Side-chain replacements in a minibinder against an actinomycete oxidase-domain protein

The starting design was a 67-residue minibinder modelled with two helices lying against its target, a pyridoxamine 5'-phosphate oxidase putative domain-containing protein from Actinomycetes.

Target sequence: MADNNVPMNVIPEDSCWGYLASQEVGRLGVVSEDLPEIFPINYYVDGESLIFRSAEGSKMETLATNNNVVFEVDNWTDEGGWSIMIKGTAERITDADELARAKKAPLLPWTPTVKEIFVRILPTTQISGRTFTFGTAQQD

Starting binder sequence: MKEPIVTEEELREIRHKIEKVLYAIYNELVFEGDLSIEEARKLRKEYKEAVEILRIIFNKKENELFQ

Backbone model:
Amino acid sequence: MADNNVPMNVIPEDSCWGYLASQEVGRLGVVSEDLPEIFPINYYVDGESLIFRSAEGSKMETLATNNNVVFEVDNWTDEGGWSIMIKGTAERITDADELARAKKAPLLPWTPTVKEIFVRILPTTQISGRTFTFGTAQQD
Amino acid sequence: MKEPIVTEEELREIRHKIEKVLYAIYNELVFEGDLSIEEARKLRKEYKEAVEILRIIFNKKENELFQ
């Protein structure tokens, strides 16, 4: 981990949501039969949760059997960056009112020939975030 | 050395509070406003641009005050 080699600051938990809201794509980690897989997902922050859209497929089959997930997003410049991680659960949105709400989320345009499945990620532990700065050694 | 008017930590706290308010306003407008999906996407773009500008401004300020 970069903690030992790059100066870092902890992002307060409720500030993490602002960092998450500034991005559009992150990495969803799932576990299928003890094997981790990572998928890029286009997401939207809704309060203290994430909404993403998916098609039927292996990702949704995995979540039906093990909905424990990790989600990560980061952003980098030449001067440093930040990273946010969420450990939580992913649940398909099936309630009609919740689904109508999810469809309002300004996700990136989607391929129209695929039935959309909406999924909500809810944290199960305190979410974590870090910032860091690249540069010369701090002892100079 | 002269003490800074605002500490680096205070600047970071101010930036985070402003971003939190901006996020809350944009999220409320997306879900409770009478926006089409295209209007919501445009608003999201404006939100992202505002946050980017904020972070640039506050990052320059932190460098000036801390060094």

On binder helix 1, R15, H16 and K20 met the target helix bearing D14 and Y19, while Y23, V30 and F31 covered a surface running from target A21 across Y44 to P106. On helix 2, A40, R41 and R44 gathered around target P106, and K48 paired with target E24. All structures, and the effect of every replacement, were computed predictions rather than measurements.

The first variant, N63R, came out ahead of the starting design in the prediction. On helix 2, N63 had made no stable contact, whereas the longer arginine just reached target E79, T133 and T136. A positive charge near E79 may have helped, although these contacts were faint. This variant became the current lead.

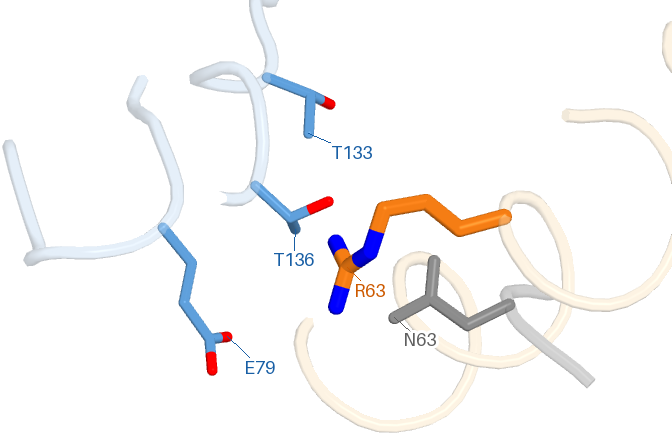
N63R beside target E79, T133 and T136, with the old side chain in gray, the new one in orange and target residues in blue. Dashes in these pictures mark polar contacts in a single prediction; the discussion ignores those that don't recur across predictions.

P4V/N27D/F31Y/I37E was predicted to be strongly deleterious, and no reliable binding mode emerged. Binder F31 had nestled among target Y44, D46, R101 and A105, while N27 and I37 only grazed the target and P4 made no lasting contact. A hydroxyl at that snug site, or a carboxylate at position 27 near target D46, could have been unfavorable.

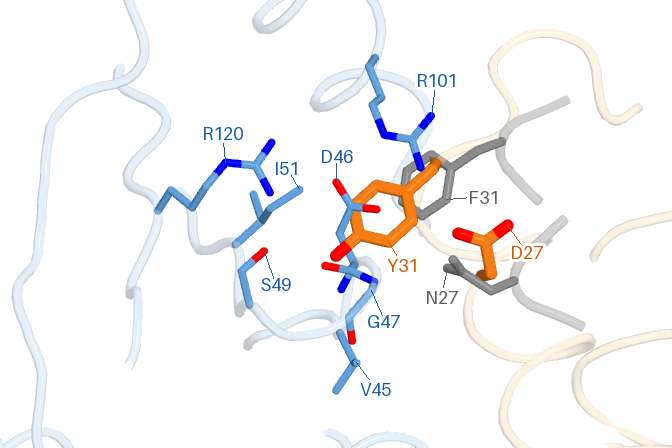
F31Y and N27D overlaid on the lead's pose, near target V45, D46, G47 and R101.

A40S/E46A/K60R fell far behind the current lead and could not be placed with confidence. Binder A40 had rested on target P106, K60 had brushed target E79, and E46 had no steady partner. Serine may suit the nonpolar proline ring less well than alanine, but its effect was not isolated.

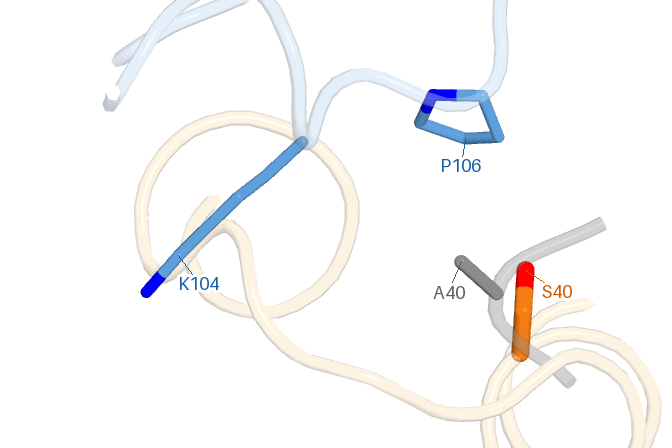
A40S overlaid on the lead's pose, with target K104 and P106.

For R15G/K20R/R44V/Y47S, the predicted effect was strongly negative. All four binder residues had engaged the target: R15 at Y19, K20 at D14, R44 at the backbone of Q23, Y43 and P106, and Y47 at G18, A21 and S22. The new pose was uncertain, but losing the tyrosine's packing and putting glycine in a helix were plausible costs.

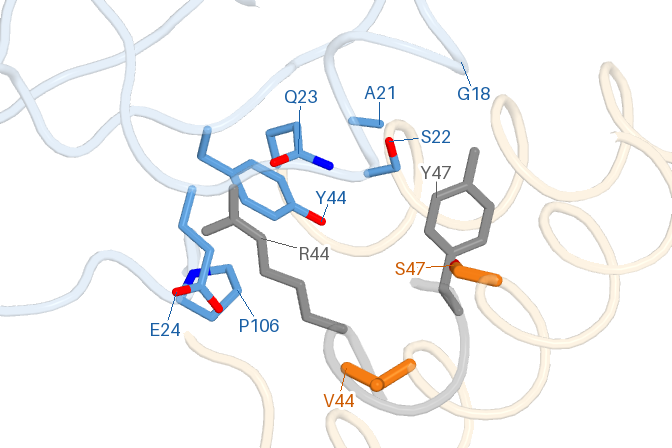
R44V and Y47S overlaid on the lead's pose, with target A21, S22, Q23 and P106.

R15K/F31T/R44F/R55M was expected to hurt badly and yielded no dependable complex. It removed the binder's aromatic ring from beside target Y44, along with arginines that had hydrogen-bonded to target Y19, S22 and nearby backbone. The small threonine probably could not fill the space left by F31, though any of the four replacements might have contributed.

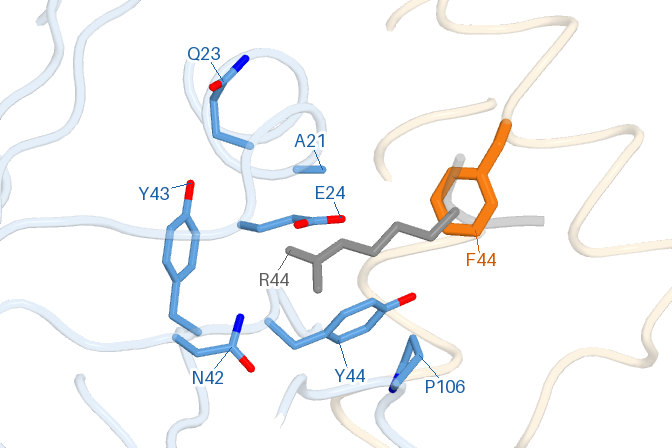
R44F overlaid on the lead's pose, among target Q23, Y43, Y44 and P106.

R15E/E19I/R44S came out far ahead in the prediction. Binder E19 had only skimmed target Y19, whereas I19 packed against both G18 and Y19, and E15 kept a hydrogen bond to that tyrosine. Binder S44 gave up the arginine's backbone hydrogen bonds but stayed against target P106. Elsewhere, binder H16 and F31 gained packing on target I11 and I51, respectively. Nonpolar cover for Y19 and less bulk at position 44 may have let the helices settle better. All three replacements were carried forward with N63R as the current lead.

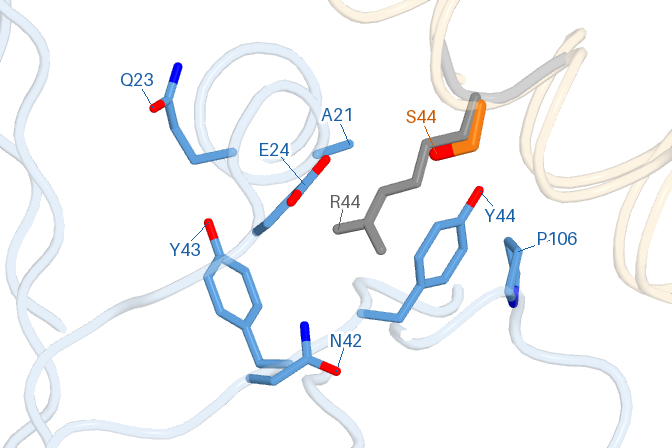
R44S among target Q23, E24, Y43, Y44 and P106.

E8R/R55E/I56T was predicted to be neutral. Binder R55 had lain against target Y19, W82 and T131 and bonded to the G81 backbone. E55 stayed on Y19 and hydrogen-bonded to target N75 and W82, perhaps an even exchange. Binder R8 made glancing contact with target M8, and position 56 lost its faint contact with target E79. The current lead was retained.

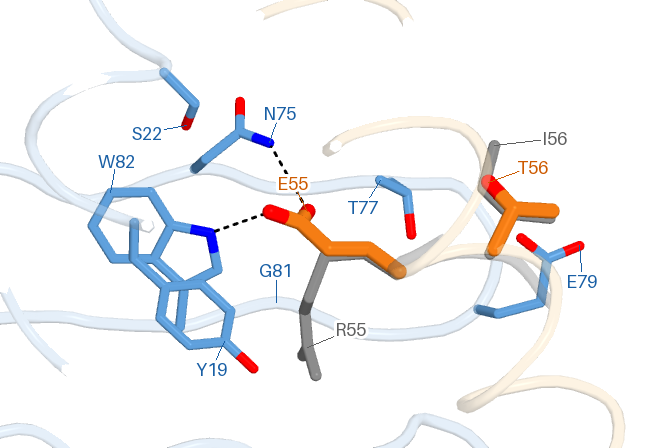
R55E and I56T with target Y19, N75, E79 and W82.

Y23F/E32D/K60R had a large negative predicted effect, leaving the binder without a trustworthy placement. It removed the hydroxyl with which binder Y23 could bond to the target G47 backbone, shortened the acid paired with target R101, and altered the residue lying on target E79. These contacts did not reveal which change mattered.

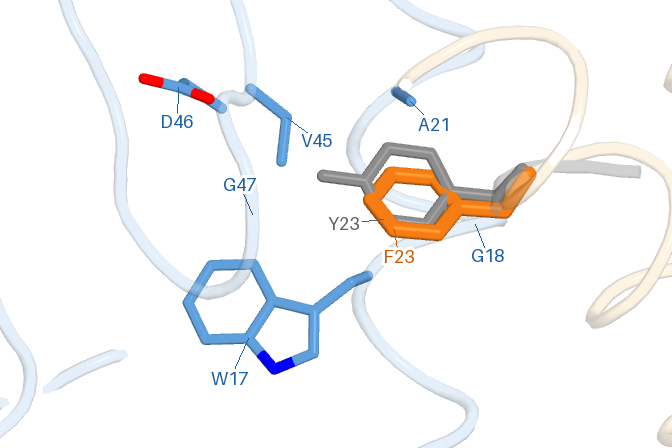
Y23F overlaid on the lead's pose, with target W17, A21, V45 and G47.

K60R alone was predicted to be strongly deleterious, with no convincing pose. Binder K60 had packed on target E79, and arginine preserves the complementary charge, so the contacts did not explain the result. This replacement could have been enough to account for the preceding variant's decline.

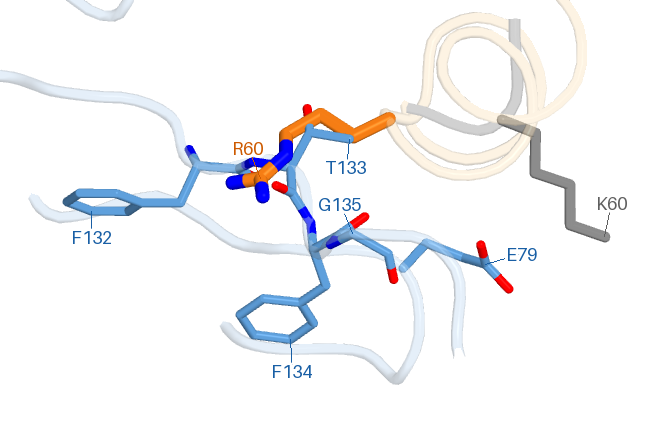
K60R overlaid on the lead's pose, near target E79, T133 and F134.

A40S/R55E/K60R finished far behind in the prediction, its position on the target unresolved. The original binder residues had contacted target P106, the Y19 and W82 rings, and E79, respectively. Because K60R was already harmful by itself in this lead, the result said little about the other two replacements.

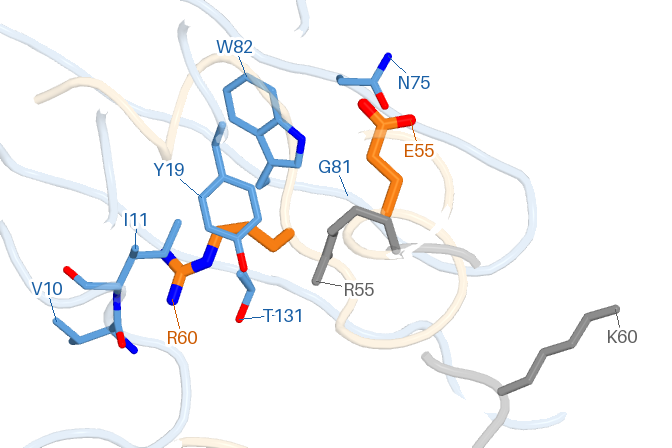
R55E and K60R overlaid on the lead's pose, with target Y19, G81, W82 and T131.

K48L/N59Y/Q67Y was expected to hurt substantially, and its docking was unreliable. Leucine could not keep binder K48's salt bridge to target E24, and tyrosine may have been too large where binder N59 had hydrogen-bonded to target T133. The binder's terminal Q67 had made only marginal contact and seemed a less likely cause.

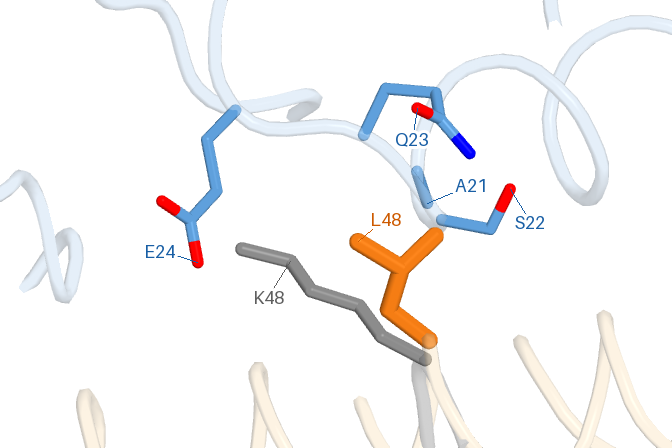
K48L overlaid on the lead's pose, beside target S22 and E24.

The predicted effect of Y23R/N27Y/R63E was sharply negative. With no credible new pose, the old contacts offered only possible reasons. Arginine put a charge where binder Y23 had covered target W17, A21 and V45, tyrosine added bulk where N27 had bonded to the target G47 backbone, and R63E turned a salt bridge with target E79 into a likely repulsion.

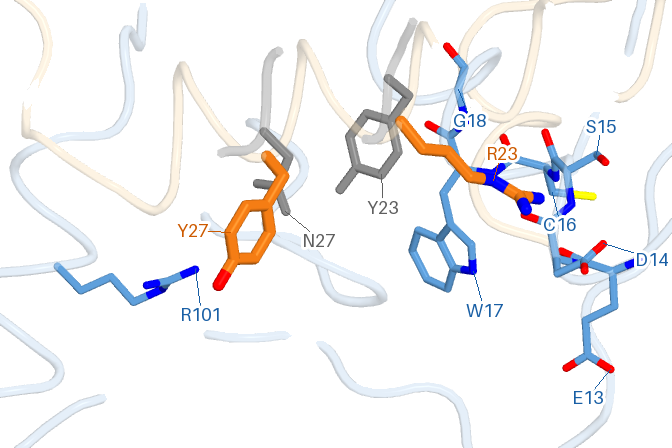
Y23R and N27Y overlaid on the lead's pose, with target D14, W17, G18 and R101.

I5D came out far behind the current lead and gave no well-defined complex. This binder loop residue had no persistent target contact, so the interface offered no explanation. The isoleucine may instead have supported the binder's own fold.

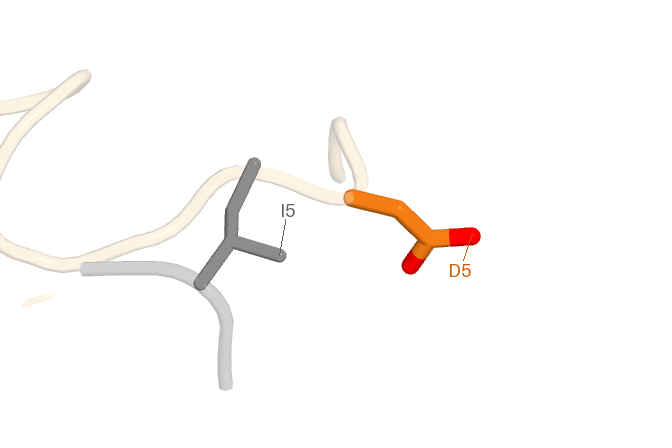
I5D overlaid on the lead's pose, with no target residue close enough to be drawn.

R55D/I57L/R63K was predicted to be highly deleterious, and its binding mode remained uncertain. Aspartate may have been too short to reach target Y19 and W82, as both arginine and glutamate had done from position 55. Lysine might not have reproduced binder R63's simultaneous bonds to target E79 and the F134 backbone. Binder I57 had no regular contact to lose.

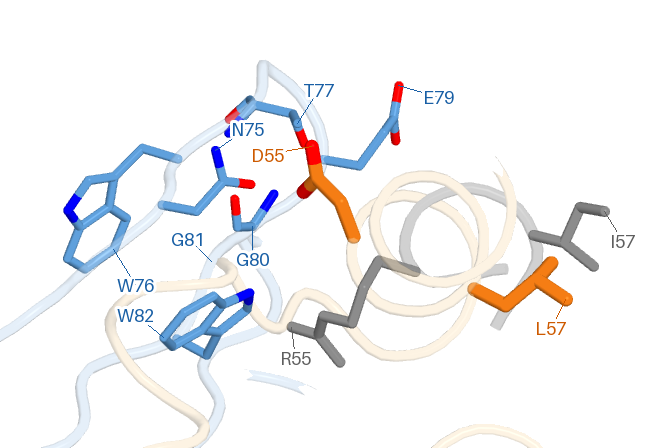
R55D and I57L overlaid on the lead's pose, near target N75, E79, G81 and W82.

A40I/R41K/R55I/N59G also trailed by a wide margin in the prediction and lacked a reliable pose. Binder A40 and R41 had packed on target P106, and R41, R55 and N59 had hydrogen-bonded to target L107, G81 and T133, respectively. Crowding at the proline, lost hydrogen bonds or a helix loosened by glycine could each have been responsible.

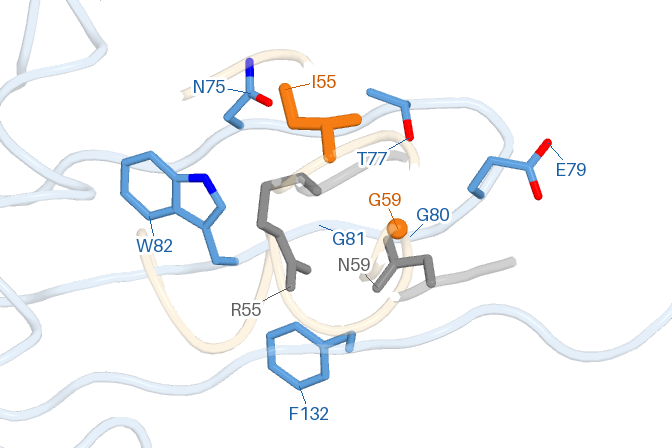
R55I and N59G overlaid on the lead's pose, with target E79, G81, W82 and F132.

Y23F/Y26V/I56T/K60R was predicted to be beneficial and became the current lead. Binder F23 lost the hydrogen bond to target G47 but kept its packing on W17, G18, A21 and V45, suggesting that the ring mattered more than the hydroxyl. Binder R60 added a salt bridge to target E79, T56 remained at the fringe of that residue, and V26 came lightly against target Y44, where Y26 had made no steady contact. Since K60R had been harmful alone and in Y23F/E32D/K60R, its effect apparently depended on the accompanying replacements. Y26V or I56T may have made the difference, but their faint contacts did not show how.

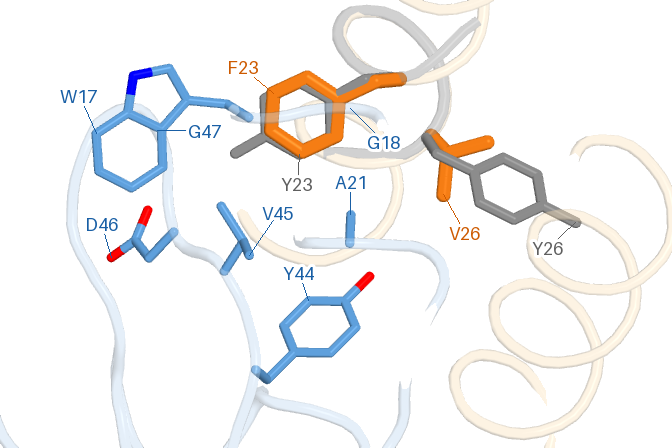
Y23F and Y26V with target W17, G18, A21, Y44 and V45.

This last variant was the best overall, carrying R15E/E19I/Y23F/Y26V/R44S/I56T/K60R/N63R. It came out far ahead of the starting design in the prediction, with a confidently modelled interface.

Final binder sequence: MKEPIVTEEELREIEHKIIKVLFAIVNELVFEGDLSIEEARKLSKEYKEAVEILRTIFNRKERELFQ

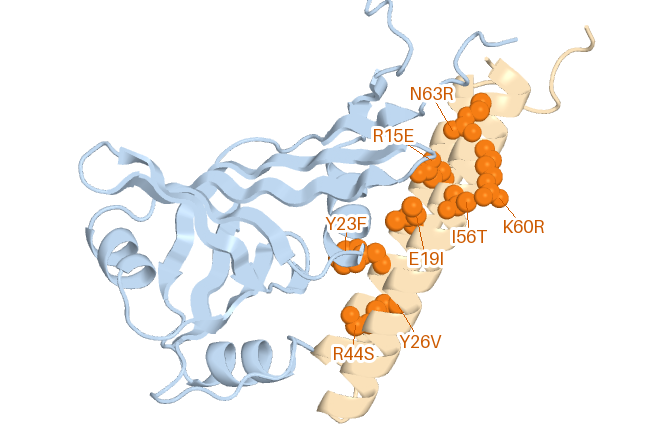
The whole final complex, with the target in pale blue, the binder in pale orange and side chains that differ from the start as orange spheres.

Against this target, the predictions favored a nonpolar face on binder helix 1: isoleucine at 19 on target G18 and Y19, an aromatic ring at 23 on W17, A21 and V45, and valine at 30 and phenylalanine at 31 around Y44. Polar binder residues bordered it, with E15 and H16 bonding to target Y19, N27 to the target backbone, and K20 and E32 pairing with target D14 and R101. On helix 2, the favored arrangement placed small residues at 40 and 44 beside R41 on target P106, tyrosine at 47 on target A21 and S22, and lysine at 48 opposite target E24. It continued with a long polar side chain at 55 near target Y19 and W82, asparagine at 59 on target T133, and positive charges at 60 and 63 around target E79.

The predictions disfavored aspartate at binder position 5 and K60R made on its own. Less certainly, because these changes came in groups, they also argued against replacing F31, putting a charge at 23 or 27, placing aspartate at 55, introducing glycine into the helices, or removing the positive charges at 48 and 63.